# Minibinder variants against a DUF4429 domain-containing protein

The target was a DUF4429 domain-containing protein from Bacillales.

Target sequence: MKTFSFKLYGGYKVNLDKKELTIDYQGEKWWFITRSKPRTKTIAFDDIVQVDYKESGMTFGYIRLITKENAGYPSSTYVARNDENAFMVEKDEITQLNEVLDLLKKRCNTIEFKHLKA

Starting binder sequence: QPPEDLTAPGLRRQLRAMIASLRETLAAVRAAEARGGSPSLERMRRLMQALIARGKIVLANGTPEEILRFLSIADTAVHVVRRDLAAR

In silico complex, binder last:
């Protein structure tokens, strides 16, 4: 199991295991006001049909794991921000972004990795 | 099936919510200015004001694609400004 942390929106912990990836979103608070609730999503590598990714730029970057359930709409920063199959990536997290992509390529070696600008 | 938030009516609801978030963030910037202004706080205030004005234009006339693009920019900006305010 390999674990990565991403800092945006209260934080994501991403665990890659043998057969599945888990995204633990910790929720966002502004002072003592909860802005969004924590959630956990587990996605089997066998269910991933495509990986969409973007580096941080004018808008934040992301990795979005495409399954049958979310394939109906194209990726963008705001779509990824609101998708539980996705996590947001900041500019100084480019090394972590690339490490996750490399692991995904090893675990999902037959699928497309789509690099997006927006 | 797309999430309800990403349908055309859902995007308009999200844009209204984003404008409210921009106004809330603007209020927080103004409160920080009241405690001690700085050029960075002035830039944040001007950014929030500009995004509110643009958001109203996009709400009135924007296609779904234009709304999504604005939401991406505004959501990023709100997060950056709020994080900077919390660090002060």
């Amino acid at each position: 199991m390999k674990t990565f942390s991403f800092k945006l929106y209260g934080g994501y912990k991403v665990n890659l295991d043998k057969k599945e990836l888990t995204i633990d979103y910790q929720g966002e608070k502004w002072w003592f006001i909860t802005r969004s609730k924590p959630r956990t999503k587990t996605i089997a590598f066998d269910d991933i049909v495509q990986v969409d990714y973007k580096e941080s730029g004018m808008t934040f970057g992301y990795i979005r794991l495409i399954t049958k359930e979310n394939a109906g709409y194209p990726s963008s920063t705001y779509v990824a921000r609101n998708d539980e199959n996705a996590f947001m990536v900041e500019k100084d997290e480019i090394t972590q972004l690339n490490e996750v992509l490399d692991l995904l390529k090893k675990r999902c070696n037959t699928i497309e990795f789509k690099h997006l600008k927006a | 099936q797309p999430p309800e938030d990403l349908t055309a009516p859902g995007l308009r609801r999200q844009l209204r919510a984003m404008i409210a978030s921009l106004r809330e963030t603007l209020a927080a910037v103004r409160a920080a200015e009241a405690r001690g202004g700085s050029p960075s706080l002035e830039r944040m205030r001007r950014l929030m004001q500009a995004l509110i004005a643009r958001g109203k234009i996009v709400l009135a006339n924007g296609t779904p694609e234009e709304i999504l693009r604005f939401l991406s920019i505004a959501d990023t900006a709100v997060h950056v400004v709020r994080r900077d305010l919390a660090a002060r």

Every structure and every effect on binding described here was computed rather than measured.

## Step 1: p.Arg83Val

The predicted verdict on p.Arg83Val was an equivalent binder. Arg83, in the binder's third helix, had formed a salt bridge with target Glu90, whereas valine found no lasting partner. The bridge therefore seemed dispensable. The starting design remained the incumbent, the best so far and the basis for the next change.

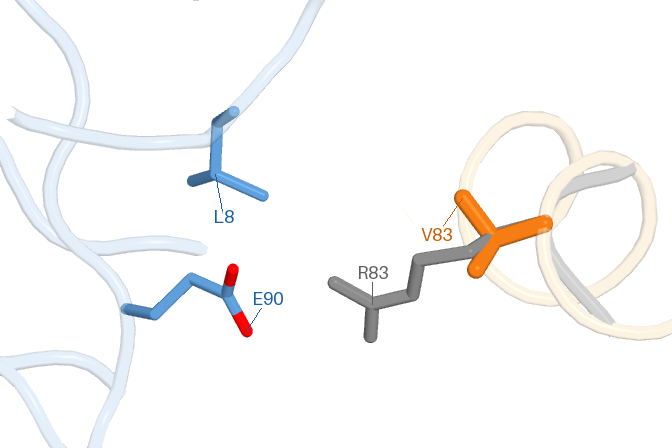
The p.Arg83Val site, with the old side chain in gray, the new one in orange, and target Leu8 and Glu90 in blue. Each close-up shows one of several predicted models, with close polar atoms joined by dashes; the text counts only contacts that most of the models share.

## Step 2: p.His79Lys

With p.His79Lys, predicted affinity fell far below the incumbent's. In the third helix, binder His79 had rested against target Leu8, Tyr9 and Phe60. Lysine gained a salt bridge to target Glu28 but lost Leu8, suggesting that a flexible, charged chain was a poor substitute for a ring on this largely hydrophobic patch. The change was dropped.

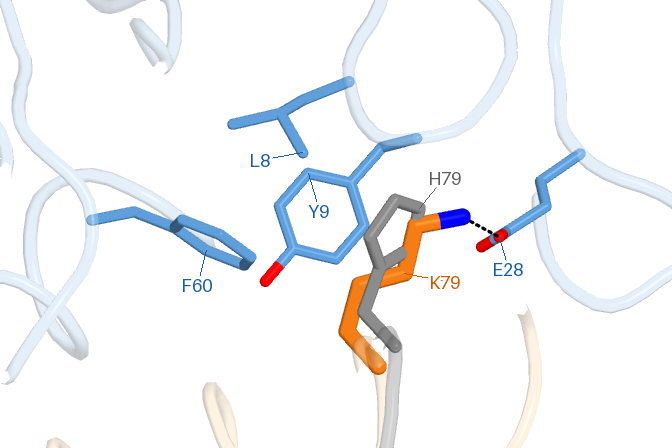
The p.His79Lys site beside target Leu8, Tyr9, Glu28 and Phe60.

## Step 3: p.Ala28Phe + p.Arg83Lys

The pair evaluated was p.Ala28Phe + p.Arg83Lys, and it was modelled as a looser binder than the incumbent. Binder position 28, in the first helix, still touched target Trp30, and Lys83 preserved the bridge to target Glu90. Elsewhere, binder Asp75 lost its packing against target Tyr9. The bulky phenylalanine may have shifted the fit, but neither change was isolated, and neither was kept.

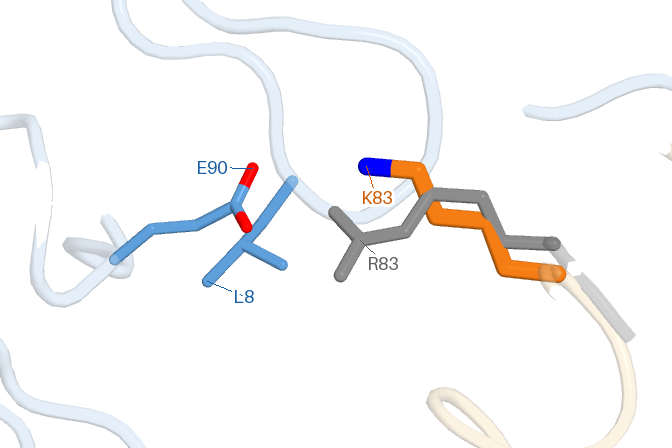
The p.Arg83Lys site beside target Leu8 and Glu90.

## Step 4: p.Gln14Ala

When p.Gln14Ala was applied, binding was expected to persist about unchanged. Gln14, in the binder's first helix, had lain against target Tyr78 and hydrogen-bonded to it, while alanine only grazed it. That bond apparently added little, as often happens when water can satisfy the same groups. The incumbent stood.

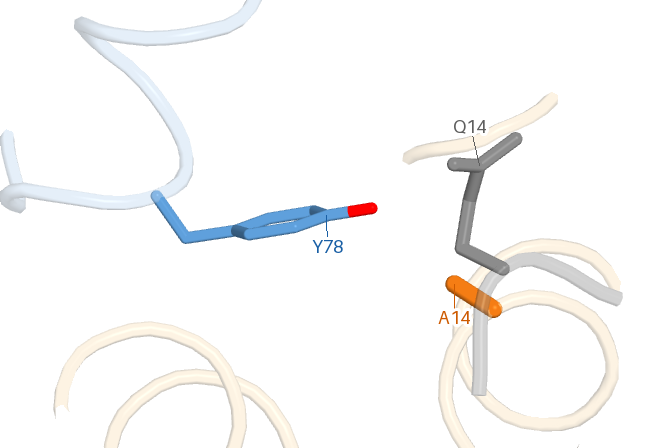
The p.Gln14Ala site beside target Tyr78.

## Step 5: p.Pro3Lys + p.Leu6Tyr

For p.Pro3Lys + p.Leu6Tyr, the computed verdict was an improved binder. In the binder's N-terminal loop, Lys3 touched target Tyr73 as proline had, while Tyr6 kept leucine's contacts with target Tyr73 and Val79 and added Pro74 and Tyr78. The backbone of binder Gln1 gained a hydrogen bond to target Tyr73, and binder Leu68 reached Pro74, although binder Asp75 lost packing against target Tyr9.

The broad ring plausibly covered this surface better, but the credit could not be divided. The pair became part of the new incumbent.

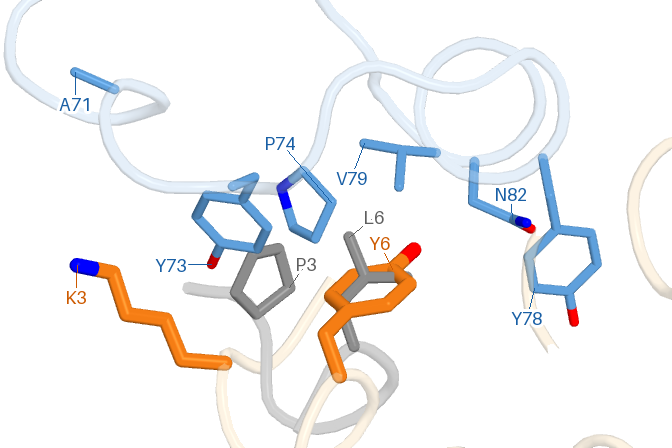
The p.Pro3Lys + p.Leu6Tyr sites beside target Tyr73, Pro74, Tyr78 and Val79.

## Step 6: p.Thr76Glu + p.His79Tyr

With p.Thr76Glu + p.His79Tyr, predicted affinity was neither raised nor lowered appreciably. In the binder's third helix, Glu76 kept threonine's contacts with target Thr59 and Phe60, including the hydrogen bond to the Phe60 backbone. Binder Tyr79 stayed against target Tyr9 and Phe60, added packing with Leu8 and Glu28, and hydrogen-bonded to the Tyr9 backbone instead of Glu28. Losses at binder Ile73, Asp75 and Val80 may have offset any gain. The pair was not retained.

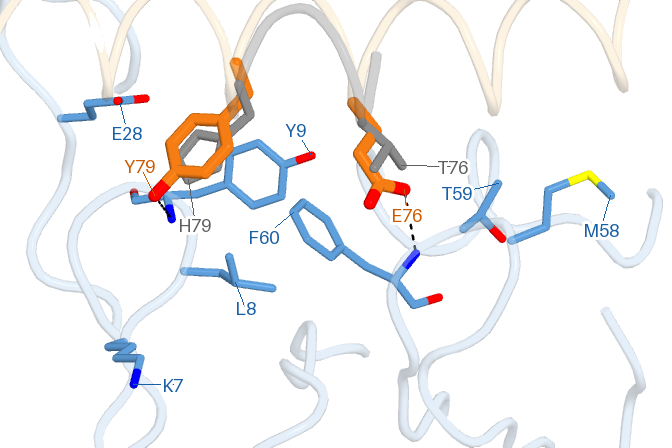
The p.Thr76Glu + p.His79Tyr sites beside target Leu8, Tyr9, Glu28, Thr59 and Phe60.

## Step 7: p.Lys3Leu

The p.Lys3Leu variant was modelled as binding about as tightly as the incumbent. Leucine in the binder's loop still lay against target Tyr73 and added a hydrogen bond to it through its backbone. A positive charge thus seemed unnecessary here, though Lys3 stayed.

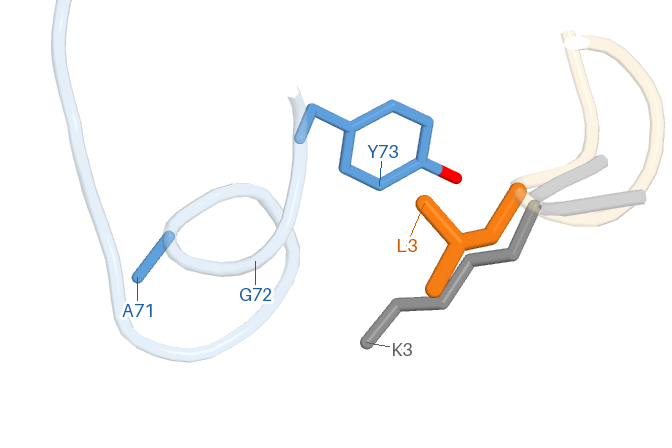
The p.Lys3Leu site beside target Ala71, Gly72 and Tyr73.

## Step 8: p.Leu71Phe + p.Arg83Tyr

When p.Leu71Phe + p.Arg83Tyr was applied, binding was predicted to weaken greatly. In the binder's third helix, Phe71 still met target Tyr78, while Tyr83 exchanged the bridge to target Glu90 for contact with Leu8 and a hydrogen bond to the Tyr9 backbone. Binder Gln1, Tyr6 and Gln14 all lost interactions. Since the bridge had seemed dispensable, crowding by either new ring was a likelier cause. Both changes were discarded.

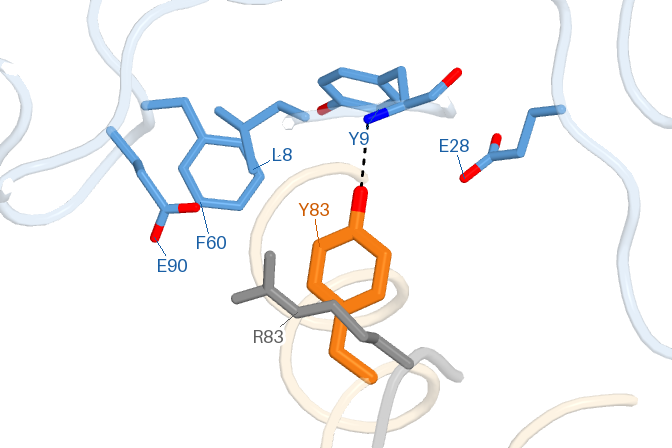
The p.Arg83Tyr site beside target Leu8, Tyr9 and Glu90.

## Step 9: p.Ile73Tyr

The predicted verdict on p.Ile73Tyr was an equivalent binder. At this position in the binder's third helix, both isoleucine and tyrosine leaned on target Met58. A flexible methionine can accommodate different shapes, and the larger ring found no additional partner. The incumbent kept isoleucine.

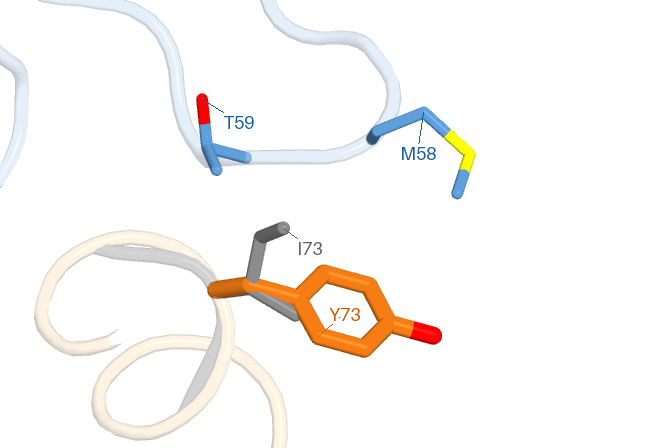
The p.Ile73Tyr site beside target Met58 and Thr59.

## Step 10: p.Tyr6Leu + p.Val80Leu

With p.Tyr6Leu + p.Val80Leu, computed affinity stayed near the incumbent's. In the loop, binder Leu6 lost target Pro74, Tyr78 and Val79 but kept Tyr73, adding a backbone hydrogen bond to it. In the third helix, binder Leu80 met target Phe60 as valine had.

Other contacts rearranged, with binder Leu68 moving from target Pro74 to Tyr73 and binder Asp75 regaining packing against target Tyr9. Binder Tyr6 thus appeared replaceable in this setting, but the incumbent stood.

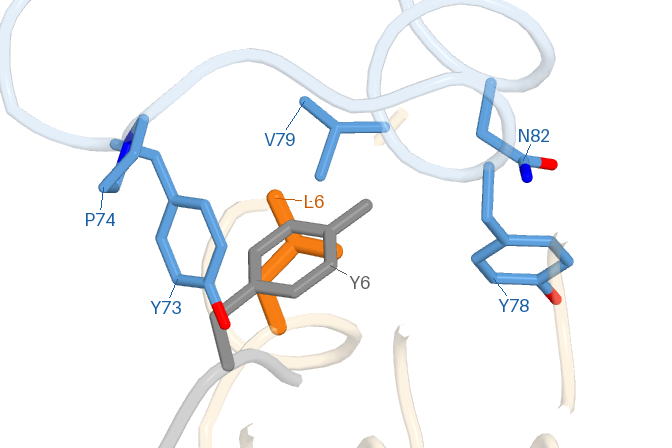
The p.Tyr6Leu site beside target Tyr73, Pro74, Tyr78 and Val79.

## Step 11: p.Pro2Thr

The change evaluated was p.Pro2Thr, and it gave a tighter predicted binder than the incumbent. Both proline and threonine only brushed target Tyr73, so direct contacts did not explain the result. Nearby, binder Lys3 gained contact with target Gly72, and binder Gln1 lost its backbone hydrogen bond to target Tyr73. Removing a rigid proline perhaps let the loop settle differently. This variant became the incumbent.

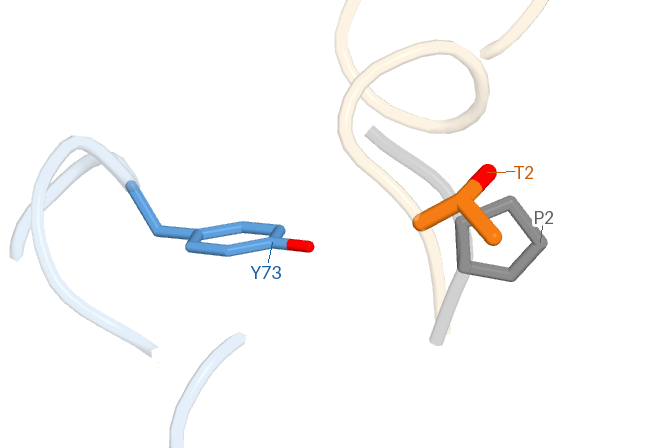
The p.Pro2Thr site beside target Tyr73.

## Step 12: p.Thr76Tyr

When p.Thr76Tyr was applied, binding was expected to weaken sharply. Tyrosine still touched target Thr59 and Phe60 but lacked threonine's hydrogen bond to the Phe60 backbone. Binder Lys3, Ile73 and Val80 also parted from target Gly72, Met58 and Phe60, respectively. Since flexible glutamate had been tolerated in step 6, the bulky ring may have pushed the third helix away. Threonine stayed.

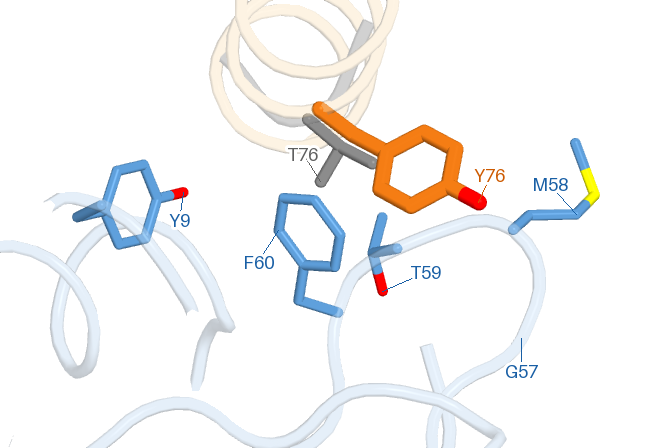
The p.Thr76Tyr site beside target Met58, Thr59 and Phe60.

## Step 13: p.Gln1Lys + p.Leu71Glu

For p.Gln1Lys + p.Leu71Glu, the computed verdict was a severely impaired binder. Binder Gln1 had lain against target Tyr73 and Asn82 and hydrogen-bonded to the Val79 backbone; lysine lost that bond and only skimmed the surface. Binder Glu71 still met target Tyr78, while binder Gln14 left that ring and binder Met18 reached it.

Either a loosened terminus or a charge in a hydrophobic contact could have been responsible. Neither change was kept.

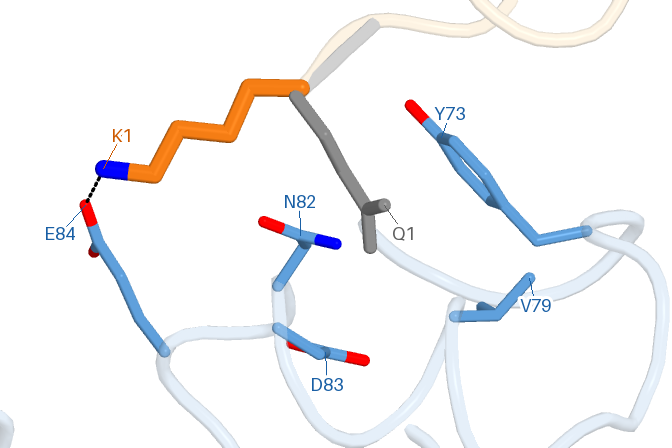
The p.Gln1Lys site beside target Tyr73, Val79 and Asn82.

## Step 14: p.Ile73Phe + p.His79Trp

With p.Ile73Phe + p.His79Trp, predicted affinity was essentially level with the incumbent's. Binder Phe73 maintained contact with target Met58. Binder Trp79 covered target Leu8, Tyr9 and Phe60, as histidine had, and extended to Glu28 and Trp30. This fitted a preference for a ring at position 79, with no evident reward for size. The pair was set aside.

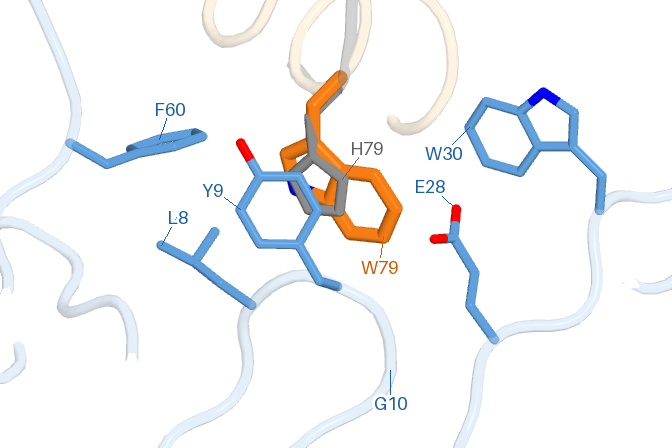
The p.His79Trp site beside target Leu8, Tyr9, Glu28, Trp30 and Phe60.

## Step 15: p.Lys3Trp + p.Gln14Glu

The p.Lys3Trp + p.Gln14Glu variant was modelled as a far looser binder than the incumbent. Binder Trp3 stayed against target Gly72 and Tyr73 but lost the hydrogen bonds to Ala71 and Tyr73, and neighbouring binder Gln1 and Tyr6 also shed contacts. Binder Glu14 preserved glutamine's interactions with target Tyr78. The pattern suggested that tryptophan disturbed the loop, although a cost from the new charge could not be excluded. Both changes were dropped.

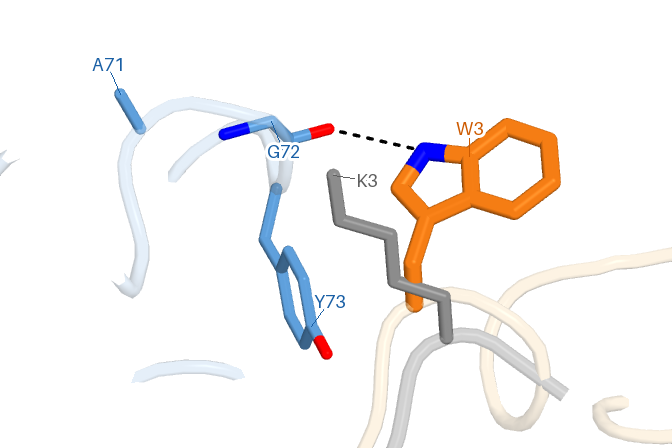
The p.Lys3Trp site beside target Ala71, Gly72 and Tyr73.

## Step 16: p.Leu68Ile + p.Asp75Asn

When p.Leu68Ile + p.Asp75Asn was applied, binding was predicted to weaken greatly. In the third helix, binder Leu68 had nestled against target Pro74, Ser76 and Tyr78, whereas isoleucine scarcely reached Ser76 and Tyr78. Binder Asn75 kept the hydrogen bond to target Tyr9 but lost Tyr78 and, being neutral, the salt bridge to Arg81. The binder's loop lost contacts too. Altered branching, lost charge or both may have mattered, and the incumbent stood.

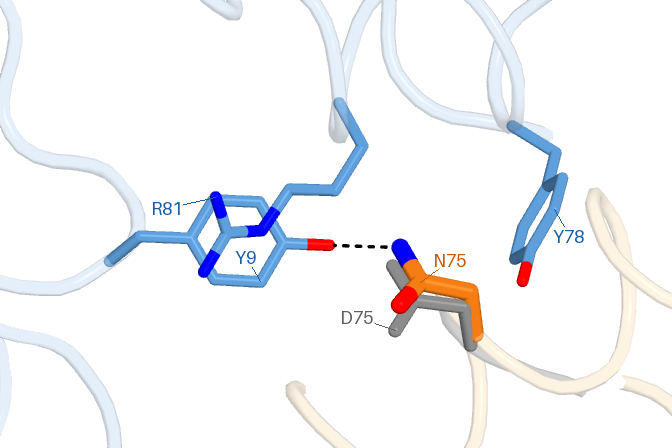
The p.Asp75Asn site beside target Tyr9, Tyr78 and Arg81.

## Step 17: p.Gln1Ile

The predicted verdict on p.Gln1Ile was an impaired binder. Isoleucine kept contact with target Asn82 but lost Tyr73 and the hydrogen bond to the Val79 backbone. Binder Lys3 also let go of target Ala71 and Gly72. Glutamine's amide probably helped anchor the loop in a way a hydrocarbon could not, and glutamine stayed.

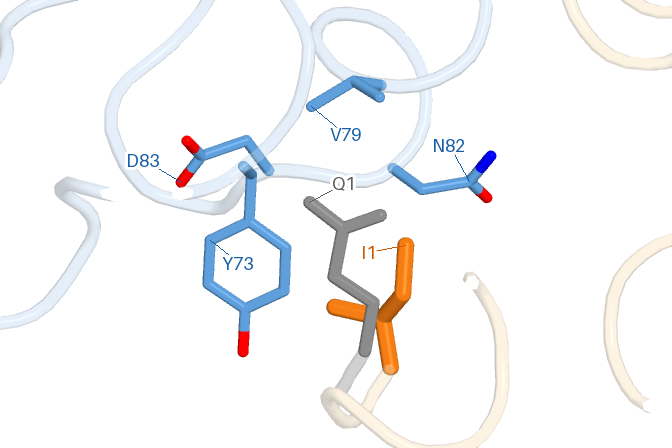
The p.Gln1Ile site beside target Tyr73, Val79 and Asn82.

## Step 18: p.Ser72Asp + p.His79Tyr

With p.Ser72Asp + p.His79Tyr, computed affinity neither rose nor fell appreciably. In the third helix, binder Asp72 kept serine's hydrogen bond to the target Tyr78 backbone and added bonds to Ser76 and the Thr77 backbone. Binder Tyr79 retained histidine's partners, reached target Trp30 and bonded to the Tyr9 backbone. However, binder Asp75 and Thr76 lost their hydrogen bonds to target Tyr9 and Phe60, possibly cancelling the gains. The pair was not adopted.

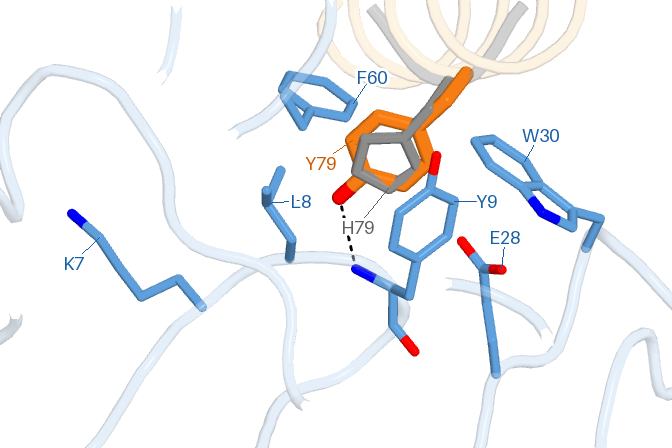
The p.His79Tyr site beside target Leu8, Tyr9, Trp30 and Phe60.

## The resulting design: p.Pro2Thr + p.Pro3Lys + p.Leu6Tyr

The best design overall carried the changes from steps 5 and 11. It was predicted to bind far better than the start, and its interface was modelled with confidence.

Final binder sequence: QTKEDYTAPGLRRQLRAMIASLRETLAAVRAAEARGGSPSLERMRRLMQALIARGKIVLANGTPEEILRFLSIADTAVHVVRRDLAAR

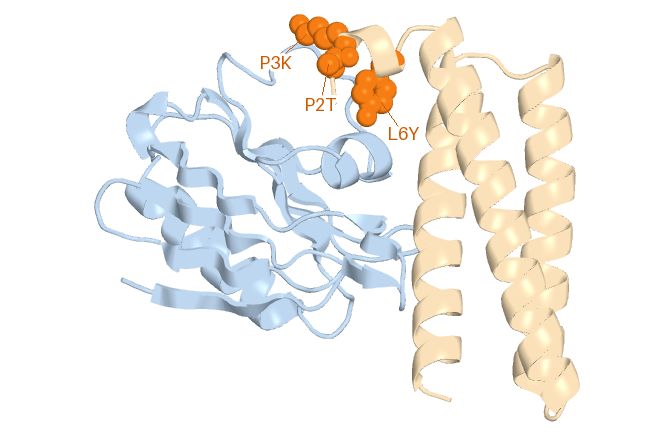
The final complex, with the target in pale blue, the binder in pale orange and the side chains that differ from the start as orange spheres.

## What the predictions favored

Against the target surface around Tyr73 and Val79, the predictions favored a binder loop with glutamine at position 1 and threonine rather than proline at 2. Lysine or leucine suited position 3. Tyrosine at 6 made broad contact, although its individual benefit was never established.

The binder's third helix carried most of the remaining interface. The favored arrangement placed leucines at 68 and 71 against target Tyr78, aspartate at 75 opposite target Arg81, compact threonine at 76 beside target Phe60, and an aromatic ring at 79 over target Leu8, Tyr9 and Phe60. Support for positions 68, 71 and 75 came only from paired changes. There was latitude for alanine at binder position 14, a ring at 73 and valine at 83.

The clearest things to avoid in the binder were lysine at 79, tyrosine at 76 and, less severely, isoleucine at 1. Paired changes also cast doubt on lysine at 1, tryptophan at 3, phenylalanine at 28, and bulk or charge at 71. Added contacts often brought no predicted gain, particularly when existing ones were lost elsewhere.